User: The target is an SCP2 domain-containing protein from Pseudomonadota: MSRPAKYVQGSPGWFDMIGALLCEAIAQEGPDPHLEWSFVERYSDGFELAPGLIQGIRLDIRSGEARYRVGVGREEAGDATVDVTSATARELNRLPQAEPGFDRMMAAALAAGSLRIEGDLTPIAAALSKTHDEIVARTV

The starting antibody Fv is: VH: EVQLQESGPGLVKPGGSLSLSCAASGFLLRNYIMSWVRQTPERGLEWVAYITQTGKKKYAPSTVKGRFTVSRDNAKNTLYLQMNSLTSEDTAVYYCAAGVEYAGYPKDYWGQGTLVTVSS VL: DIQMTQSPASLSASVGDRVTITCRASENVYKYLAWYQQKPGKSPKLLVYNADSLYEGVPSRFSGSGSGTDFSLTISSLQPEDFATYYCQHLHRVPYTFGSGTKLEIK

Predicted starting complex, target first:
Amino acid sequence: MSRPAKYVQGSPGWFDMIGALLCEAIAQEGPDPHLEWSFVERYSDGFELAPGLIQGIRLDIRSGEARYRVGVGREEAGDATVDVTSATARELNRLPQAEPGFDRMMAAALAAGSLRIEGDLTPIAAALSKTHDEIVARTV
Amino acid sequence: EVQLQESGPGLVKPGGSLSLSCAASGFLLRNYIMSWVRQTPERGLEWVAYITQTGKKKYAPSTVKGRFTVSRDNAKNTLYLQMNSLTSEDTAVYYCAAGVEYAGYPKDYWGQGTLVTVSS
Amino acid sequence: DIQMTQSPASLSASVGDRVTITCRASENVYKYLAWYQQKPGKSPKLLVYNADSLYEGVPSRFSGSGSGTDFSLTISSLQPEDFATYYCQHLHRVPYTFGSGTKLEIK
Repeated sequence: MSRPAKYVQGSPGWFDMIGALLCEAIAQEGPDPHLEWSFVERYSDGFELAPGLIQGIRLDIRSGEARYRVGVGREEAGDATVDVTSATARELNRLPQAEPGFDRMMAAALAAGSLRIEGDLTPIAAALSKTHDEIVARTV
Repeated sequence: EVQLQESGPGLVKPGGSLSLSCAASGFLLRNYIMSWVRQTPERGLEWVAYITQTGKKKYAPSTVKGRFTVSRDNAKNTLYLQMNSLTSEDTAVYYCAAGVEYAGYPKDYWGQGTLVTVSS
Repeated sequence: DIQMTQSPASLSASVGDRVTITCRASENVYKYLAWYQQKPGKSPKLLVYNADSLYEGVPSRFSGSGSGTDFSLTISSLQPEDFATYYCQHLHRVPYTFGSGTKLEIK
């Protein structure tokens, strides 16, 4: 019996898929071995996945490697932090980057405050861009 | 319409101080990394400083030499640069810039620039 | 500080020409590299980010390539509005230095 090709948005398995894709993309880029940097994306209205951990993902780049953890603290922050409502995350992850609606939804979410971006995303920006459409394809 | 507008031009004597501001309209500064970049014909573009959405600051150390302070007021949608102990080498056009990139959504906005002249 | 060496410093070309401008970093900057266009009296405008990603609204005749220390900006068929000065900038570590620029003139 095969595993499902798609993951329910916001589930632990969905975040695990995202973390795996991001770490693979970062490994292909070959990050600076001296970089120590962290990224947190969390759902501002996220429910607990485990005691003290809500829907979200933490990714750390250190010694040329990326590692991730599914679930984050409600106030957990990295060197860069994305805070997003579950509804906004769902809508963005239904839209491939080339869809005109992607740019409009992103702009609307930033203006409304349902998506907040804090810190310098440069170390992960390419990986996020390269993996977005694959994440969309694997999301249900 | 998205716009960044720096404060008007300034003339200051060597050793003096000047505060620049940069007002944003059409977008919320709170989501953007804000930067100051300056330019002269002789040295071209020089990155001066940035300040993150949460207020973390970085400076070009040999350019700034501890004399400048960047700050932001997200409620007023405004970026600031306090410049002290100015020398003629600080004469330049100063640009403010706003940047963000997330999941293939890059935005890069620049002001029109403001001339700072440091002269006796 | 990481030094960014642009080449050539100036270039004359005709409408329709293919033009390539290069930028070399003194250290590995990975793919943290941007290209800007600047016309006299105007602020810089982003063309390419992450070395090879085209900024929204930039014509497809522009392309970036490279990683590590060697980067190129190519204009496949030069148009009258492309005569400007072009700058690279690395975004690897502070300070985020710019190249000295390449002035592209009509001939």

Where do they meet?

Model: The modelled site spans target helices around Met106, Leu110 and Ala125, a strand from Leu115 to Glu118, and loops around Asp32 and Asp120. Every structure and outcome here is computed, and none comes from an assay. H: and L: mark the binder's heavy and light chains, each numbered sequentially, and unprefixed residues are the target's. Each step is compared with the template, the best design so far.

User: What happens with H:p.Gly104Asn and L:p.Glu56Asp?

Model: Predicted affinity is far lower, and no reliable pose emerges. H:Gly104, in CDR-H3, grazes Gln97, Phe102 and Ser129, where a side chain may not fit. Aspartate at L:56 keeps a negative charge that sits near Asp103 in the template. Neither edit can be blamed alone.

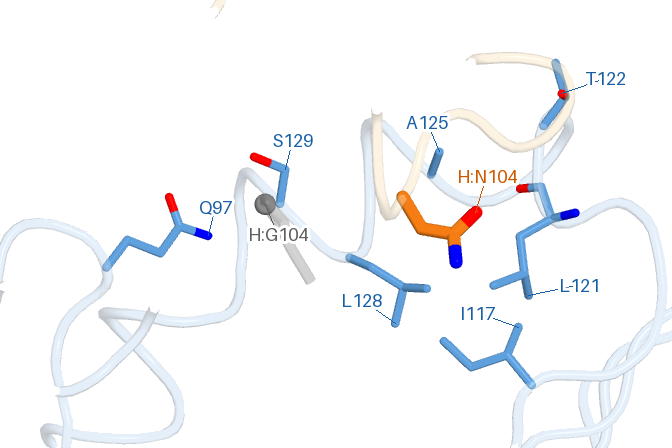
H:p.Gly104Asn is overlaid on the template pose near Gln97 and Ser129, with old side chains gray, new ones orange and target residues blue. The close-ups each come from a single predicted structure, whose polar contacts are dashed; the text follows the consensus of the predictions, so the two can differ.

User: What about H:p.Asn31Leu, H:p.Ile33Lys, H:p.Lys107Tyr and L:p.Asn50Arg?

Model: The set underperforms badly in silico and cannot be placed with confidence. Leucine cannot reproduce H:Asn31's hydrogen bonds to the Leu110 and Ile117 backbone, and tyrosine cannot keep H:Lys107's salt bridge with Asp103. Long, charged side chains also replace H:Ile33, against Asp120, and L:Asn50, beside Ala125 and Ala126.

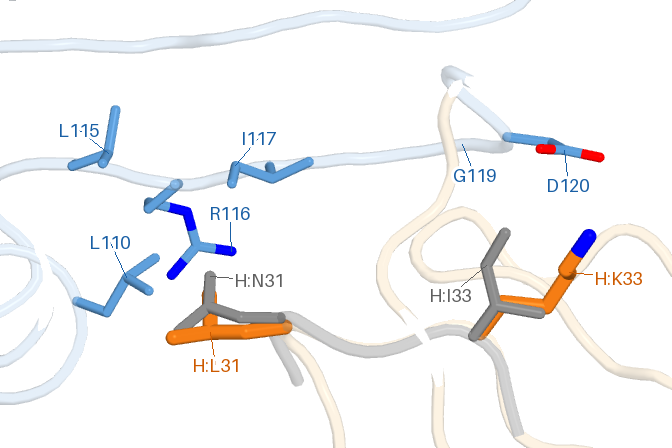
H:p.Asn31Leu and H:p.Ile33Lys are overlaid on the template pose by Leu110, Ile117 and Asp120.

User: And H:p.Thr52Ser with H:p.Thr54Tyr, in CDR-H2?

Model: This pair scores far below the template, without a dependable pose. H:Thr52 has no steady target contact at this stage, while H:Thr54 rests against Glu118. An aromatic ring may be too bulky there, though it is not tested alone.

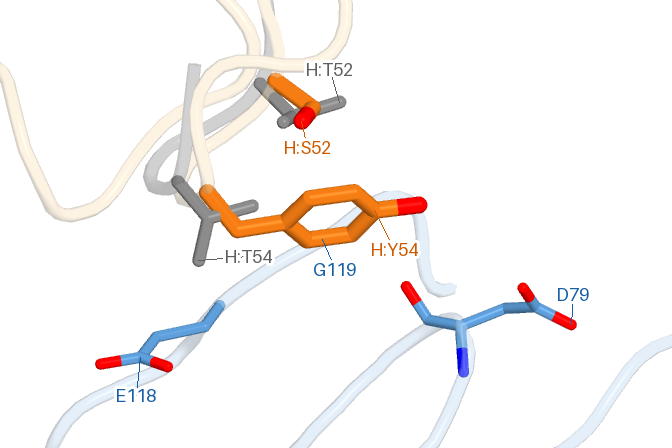
H:p.Thr54Tyr and H:p.Thr52Ser are overlaid on the template pose near Glu118 and Gly119.

User: What does H:p.Tyr105Phe do?

Model: It is predicted to diminish binding sharply, leaving the pose uncertain. H:Tyr105 lies along the helix bearing Asp103, Met106, Ala107 and Leu110. Only its hydroxyl is removed, and that group makes no modelled hydrogen bond to the target, so the contacts do not explain the loss.

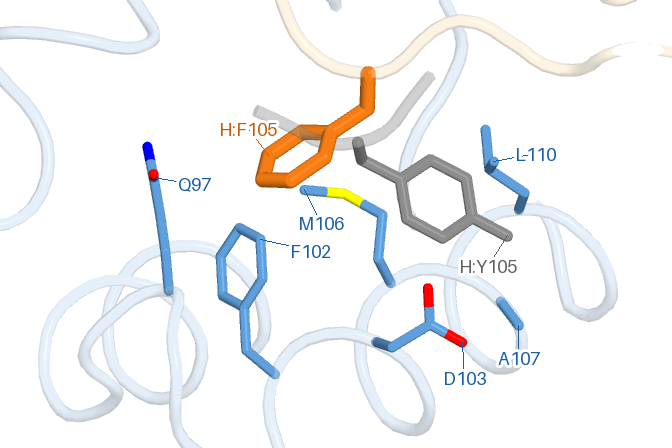
H:p.Tyr105Phe is overlaid on the template pose beside Asp103, Met106 and Leu110.

User: How do H:p.Asn31Glu and H:p.Gly104Leu fare?

Model: Predicted affinity is much lower, with no trustworthy placement. Glutamate lacks the amide hydrogens that H:Asn31 can offer backbone carbonyls, and leucine adds bulk where H:Gly104 has no side chain. Either could be responsible.

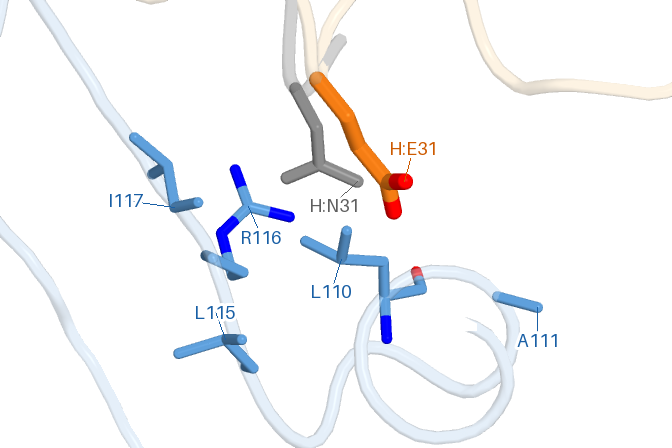
H:p.Asn31Glu is overlaid on the template pose near Leu110 and Ile117.

User: What comes of H:p.Asn31His, H:p.Tyr50Glu, H:p.Glu101Val and H:p.Tyr102Ser?

Model: The variant scores far below the template and finds no convincing pose. H:Tyr102 hydrogen-bonds to Glu41 from a hydrophobic pocket of Val82, Met106, Leu115, Ile117, Leu121 and Leu128, which serine is too small to fill. The other edits alter H:Asn31's backbone bonding, put an acid near Asp120 and change the residue touching Ala125, so the cause is not isolated.

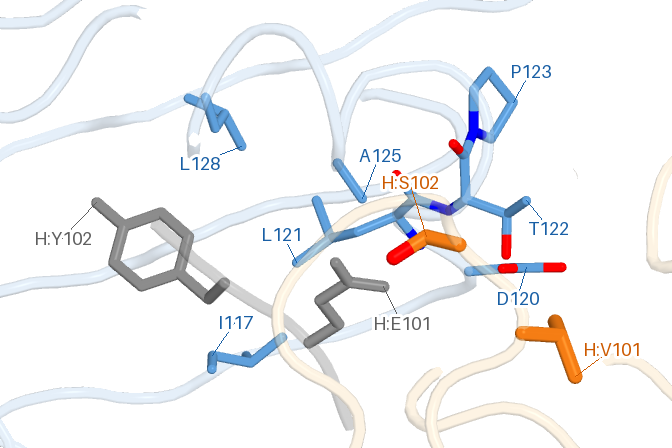
H:p.Tyr102Ser and H:p.Glu101Val are overlaid on the template pose near Ile117, Leu121 and Ala125.

User: What about H:p.Thr54Ser and H:p.Val100Ile?

Model: Together they are predicted to boost binding, and this becomes the template. H:Ser54 hydrogen-bonds to Glu118 through side chain and backbone, where threonine only rests against it. H:Ile100, a carbon larger than valine, keeps Ile117 and also reaches Leu110. Either gain may offset the loss of H:Asn31's bond to Ile117 and H:Gln53's packing against Gly119.

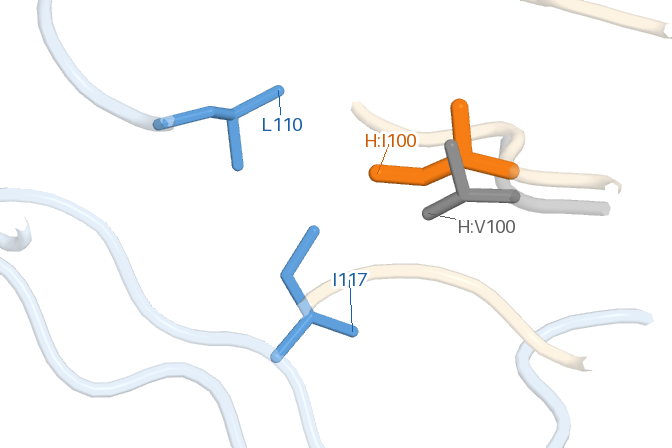
H:p.Val100Ile is shown with Leu110 and Ile117.

User: And H:p.Tyr32Trp, H:p.Ser54Glu, H:p.Ile100Val and L:p.Tyr30Asp?

Model: These underperform heavily in silico, and the pose is unresolved. Repulsion is plausible, since H:Glu54 replaces a hydrogen-bond partner of Glu118, and L:Asp30 replaces a tyrosine that covers Pro31 to Pro33 and bonds to Asp32. Valine also gives up the reach to Leu110, while H:Tyr32 has no steady contact to lose.

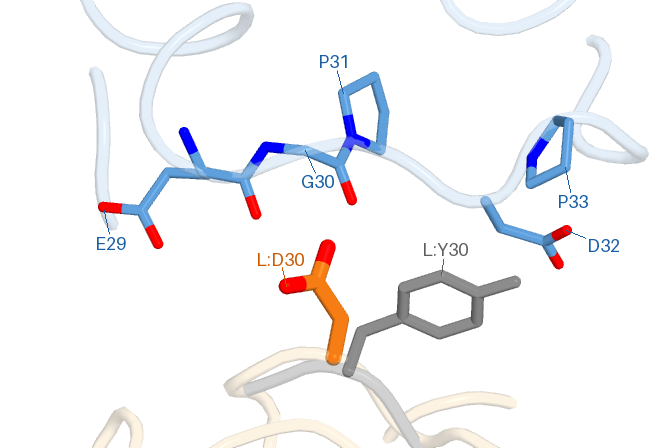
L:p.Tyr30Asp is overlaid on the template pose near Glu29, Pro31 and Asp32.

User: What does H:p.Thr52Glu do?

Model: Predicted affinity is far lower, with no credible pose. In the current template, H:Thr52 hydrogen-bonds to Glu118 and sits against Gly119. Glutamate's length may crowd this spot and carry its charge too close to Glu118 or Asp120.

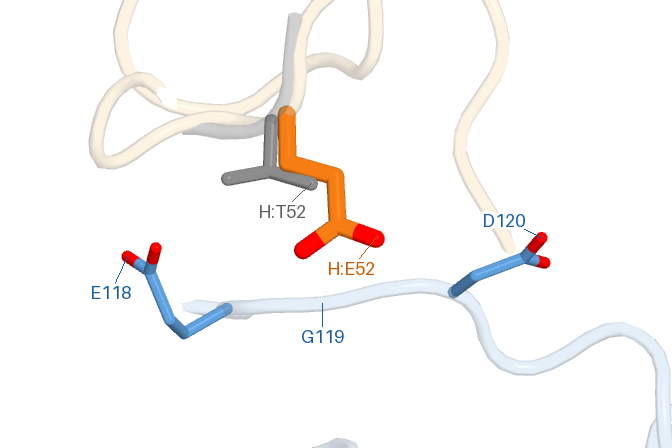
H:p.Thr52Glu is shown with Glu118, Gly119 and Asp120.

User: And L:p.Tyr96Arg, in CDR-L3?

Model: It outperforms the template in silico and is carried forward. The tyrosine's hydrogen bond to Asp120 becomes a salt bridge, and arginine also hydrogen-bonds to Thr122. As this is the only edit, the gain probably comes from matching that acidic loop with a long, positive side chain.

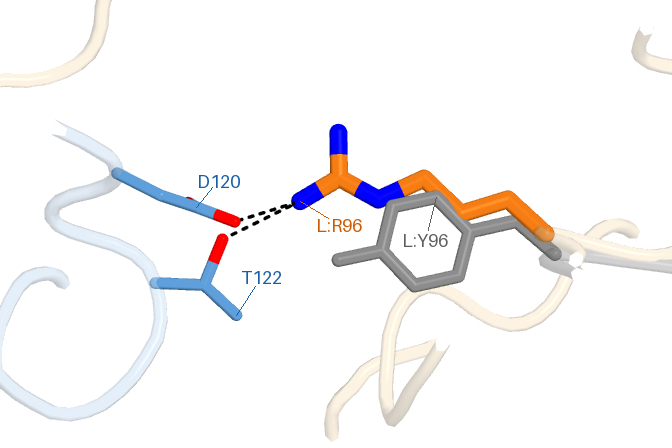
L:p.Tyr96Arg is shown with Asp120 and Thr122.

User: How do H:p.Ile100Met and H:p.Gly104Ala fare?

Model: They are predicted to diminish binding greatly. Flexible methionine loses isoleucine's hold on Leu110 and Ile117, and H:Ala104 merely brushes Phe102. H:Gln53 gains a bond to the Ile117 backbone, but H:Glu101 leaves Ala125, and H:Tyr102 loses Glu41 and Val82. This suggests that one or both edits unseat CDR-H3.

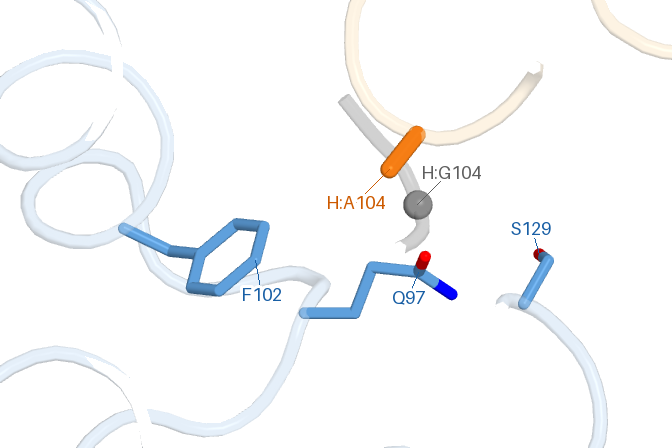
H:p.Gly104Ala is shown with Gln97, Phe102 and Ser129.

User: What about H:p.Tyr102Thr and H:p.Ala103Ser?

Model: The pair scores far below the template, and the pose shifts. H:Thr102 only skims Ile117 and Leu121, while position H:103 trades light contacts around Phe102 and Met106 for others near Leu121. H:Ile100 and H:Glu101 lose their packing, although H:Gln53 gains a bond to Ile117. The emptied pocket is the likeliest cause.

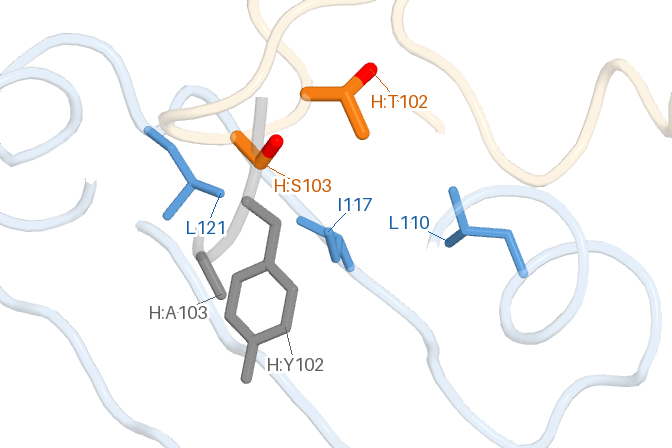
H:p.Tyr102Thr and H:p.Ala103Ser are shown near Leu110, Ile117 and Leu121, with the old binder laid onto the new pose.

User: What follows from H:p.Leu28Trp, H:p.Gln53Asn, H:p.Gly104Asp and L:p.Leu91Ile?

Model: Predicted affinity is much lower, and no pose is reliable. H:Gln53 lies along Ile117 and Glu118 and bonds to the Gly119 backbone, which the shorter asparagine may not reach. Tryptophan adds bulk against Ala111, H:Gly104 again gains a side chain, and L:Leu91 has only a faint contact with Thr122. Their effects cannot be separated.

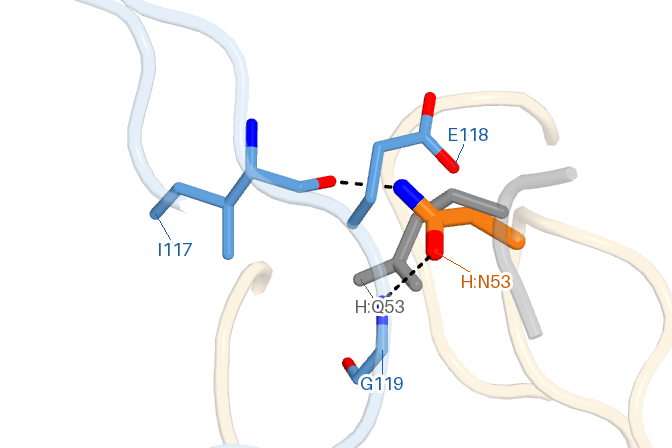
H:p.Gln53Asn is shown with Ile117, Glu118 and Gly119.

User: And H:p.Thr52Asp, H:p.Ser54Thr, H:p.Pro106Lys and L:p.Tyr30Val?

Model: This set scores above the template and replaces it. L:Val30 keeps Pro31 and Asp32 and adds Glu29, H:Gln53 regains its packing against Gly119, and the H:Gly104 backbone bonds to Ser129. Yet H:Asp52 and H:Thr54 give up the hydrogen bonds to Glu118, H:Tyr50 loses its bond to Asp120, and H:Tyr105 leaves Ala107. H:Lys106, like the proline, has no steady contact.

The contacts do not clearly explain the gain, and no edit earns the credit alone. Aspartate is tolerated at H:52 in this company, so charge alone is unlikely to explain the glutamate result.

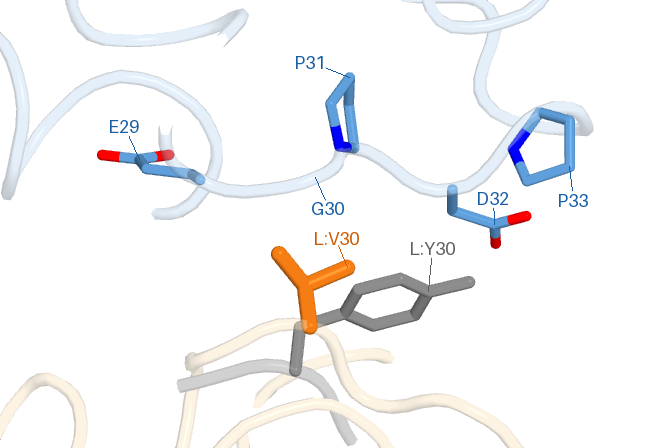
L:p.Tyr30Val is shown with Glu29, Pro31 and Asp32.

User: What happens with H:p.Tyr102Phe and H:p.Tyr105Asn?

Model: They underperform markedly in silico. H:Phe102 stays in the pocket but cannot bond to Glu41, and it loses Leu121 and Leu128. H:Asn105 bonds to Asp103 and touches Phe102 and Met106, but gives up Leu110. H:Asn31's bond to Ile117 and H:Gln53's packing against Gly119 also go, while H:Arg30 moves away from like-charged Arg116. Both tyrosines may matter.

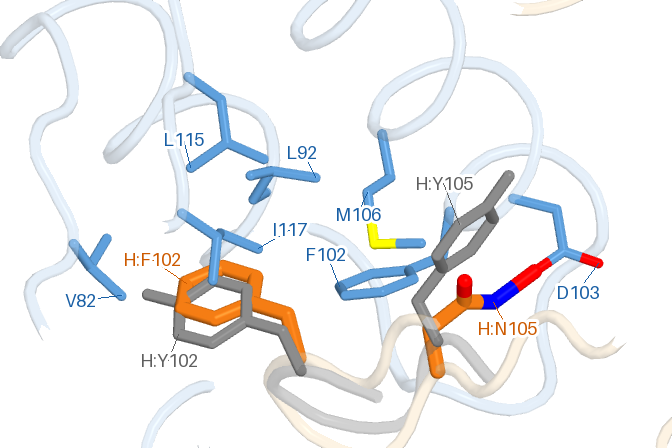
H:p.Tyr102Phe and H:p.Tyr105Asn are shown with Val82, Asp103, Met106 and Ile117.

User: What about H:p.Arg30Tyr, H:p.Ile33Glu, H:p.Lys107Tyr and L:p.Leu91Phe?

Model: They are predicted to diminish binding steeply, with no settled pose. H:Arg30 sits near Arg116 but also bonds to the Leu110 backbone, so removing it may carry a cost. H:Glu33 puts an acid by Asp120, the salt bridge to Asp103 is forfeited, and L:Phe91 adds bulk near Thr122. Any of these could contribute.

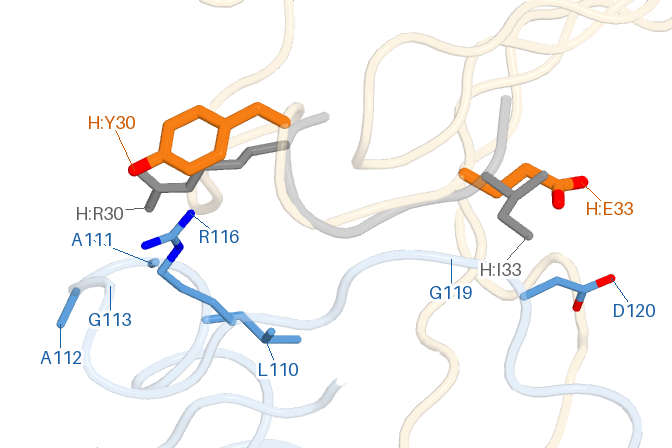
H:p.Arg30Tyr and H:p.Ile33Glu are shown with Leu110, Arg116 and Asp120.

User: Which design is best overall?

Model: The one carrying H:p.Thr52Asp, H:p.Val100Ile, H:p.Pro106Lys, L:p.Tyr30Val and L:p.Tyr96Arg, with H:54 back at threonine. Its predicted affinity is far higher than the start's, and its interface is modelled with confidence.

Its sequence is: VH: EVQLQESGPGLVKPGGSLSLSCAASGFLLRNYIMSWVRQTPERGLEWVAYIDQTGKKKYAPSTVKGRFTVSRDNAKNTLYLQMNSLTSEDTAVYYCAAGIEYAGYKKDYWGQGTLVTVSS VL: DIQMTQSPASLSASVGDRVTITCRASENVVKYLAWYQQKPGKSPKLLVYNADSLYEGVPSRFSGSGSGTDFSLTISSLQPEDFATYYCQHLHRVPRTFGSGTKLEIK

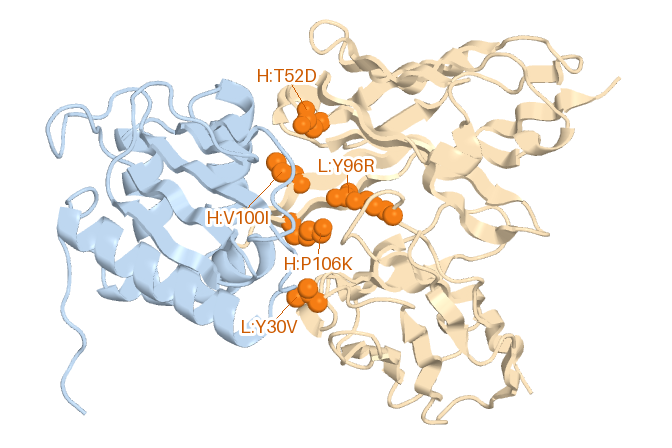
The final complex is shown with the target pale blue, the binder pale orange and side chains that differ from the start as orange spheres.

User: What does this target want from a binder?

Model: The predictions favor a CDR-H3 with tyrosine at H:102, filling the hydrophobic pocket and reaching Glu41, tyrosine at H:105 along the helix, and isoleucine at H:100 against Leu110 and Ile117. They favor positive partners for the target's acids, namely arginine at L:96 for Asp120 and lysine at H:107 for Asp103. Amides at H:31 and H:53 suit the exposed target backbone, and compact side chains suit H:52 and H:54.

They disfavor shrinking H:Tyr102, adding a side chain at H:104, charging H:33, and placing glutamate or a large ring beside Glu118. Only arginine at L:96 and the losses from phenylalanine at H:105 and glutamate at H:52 rest on single edits; the other preferences are inferred from combinations.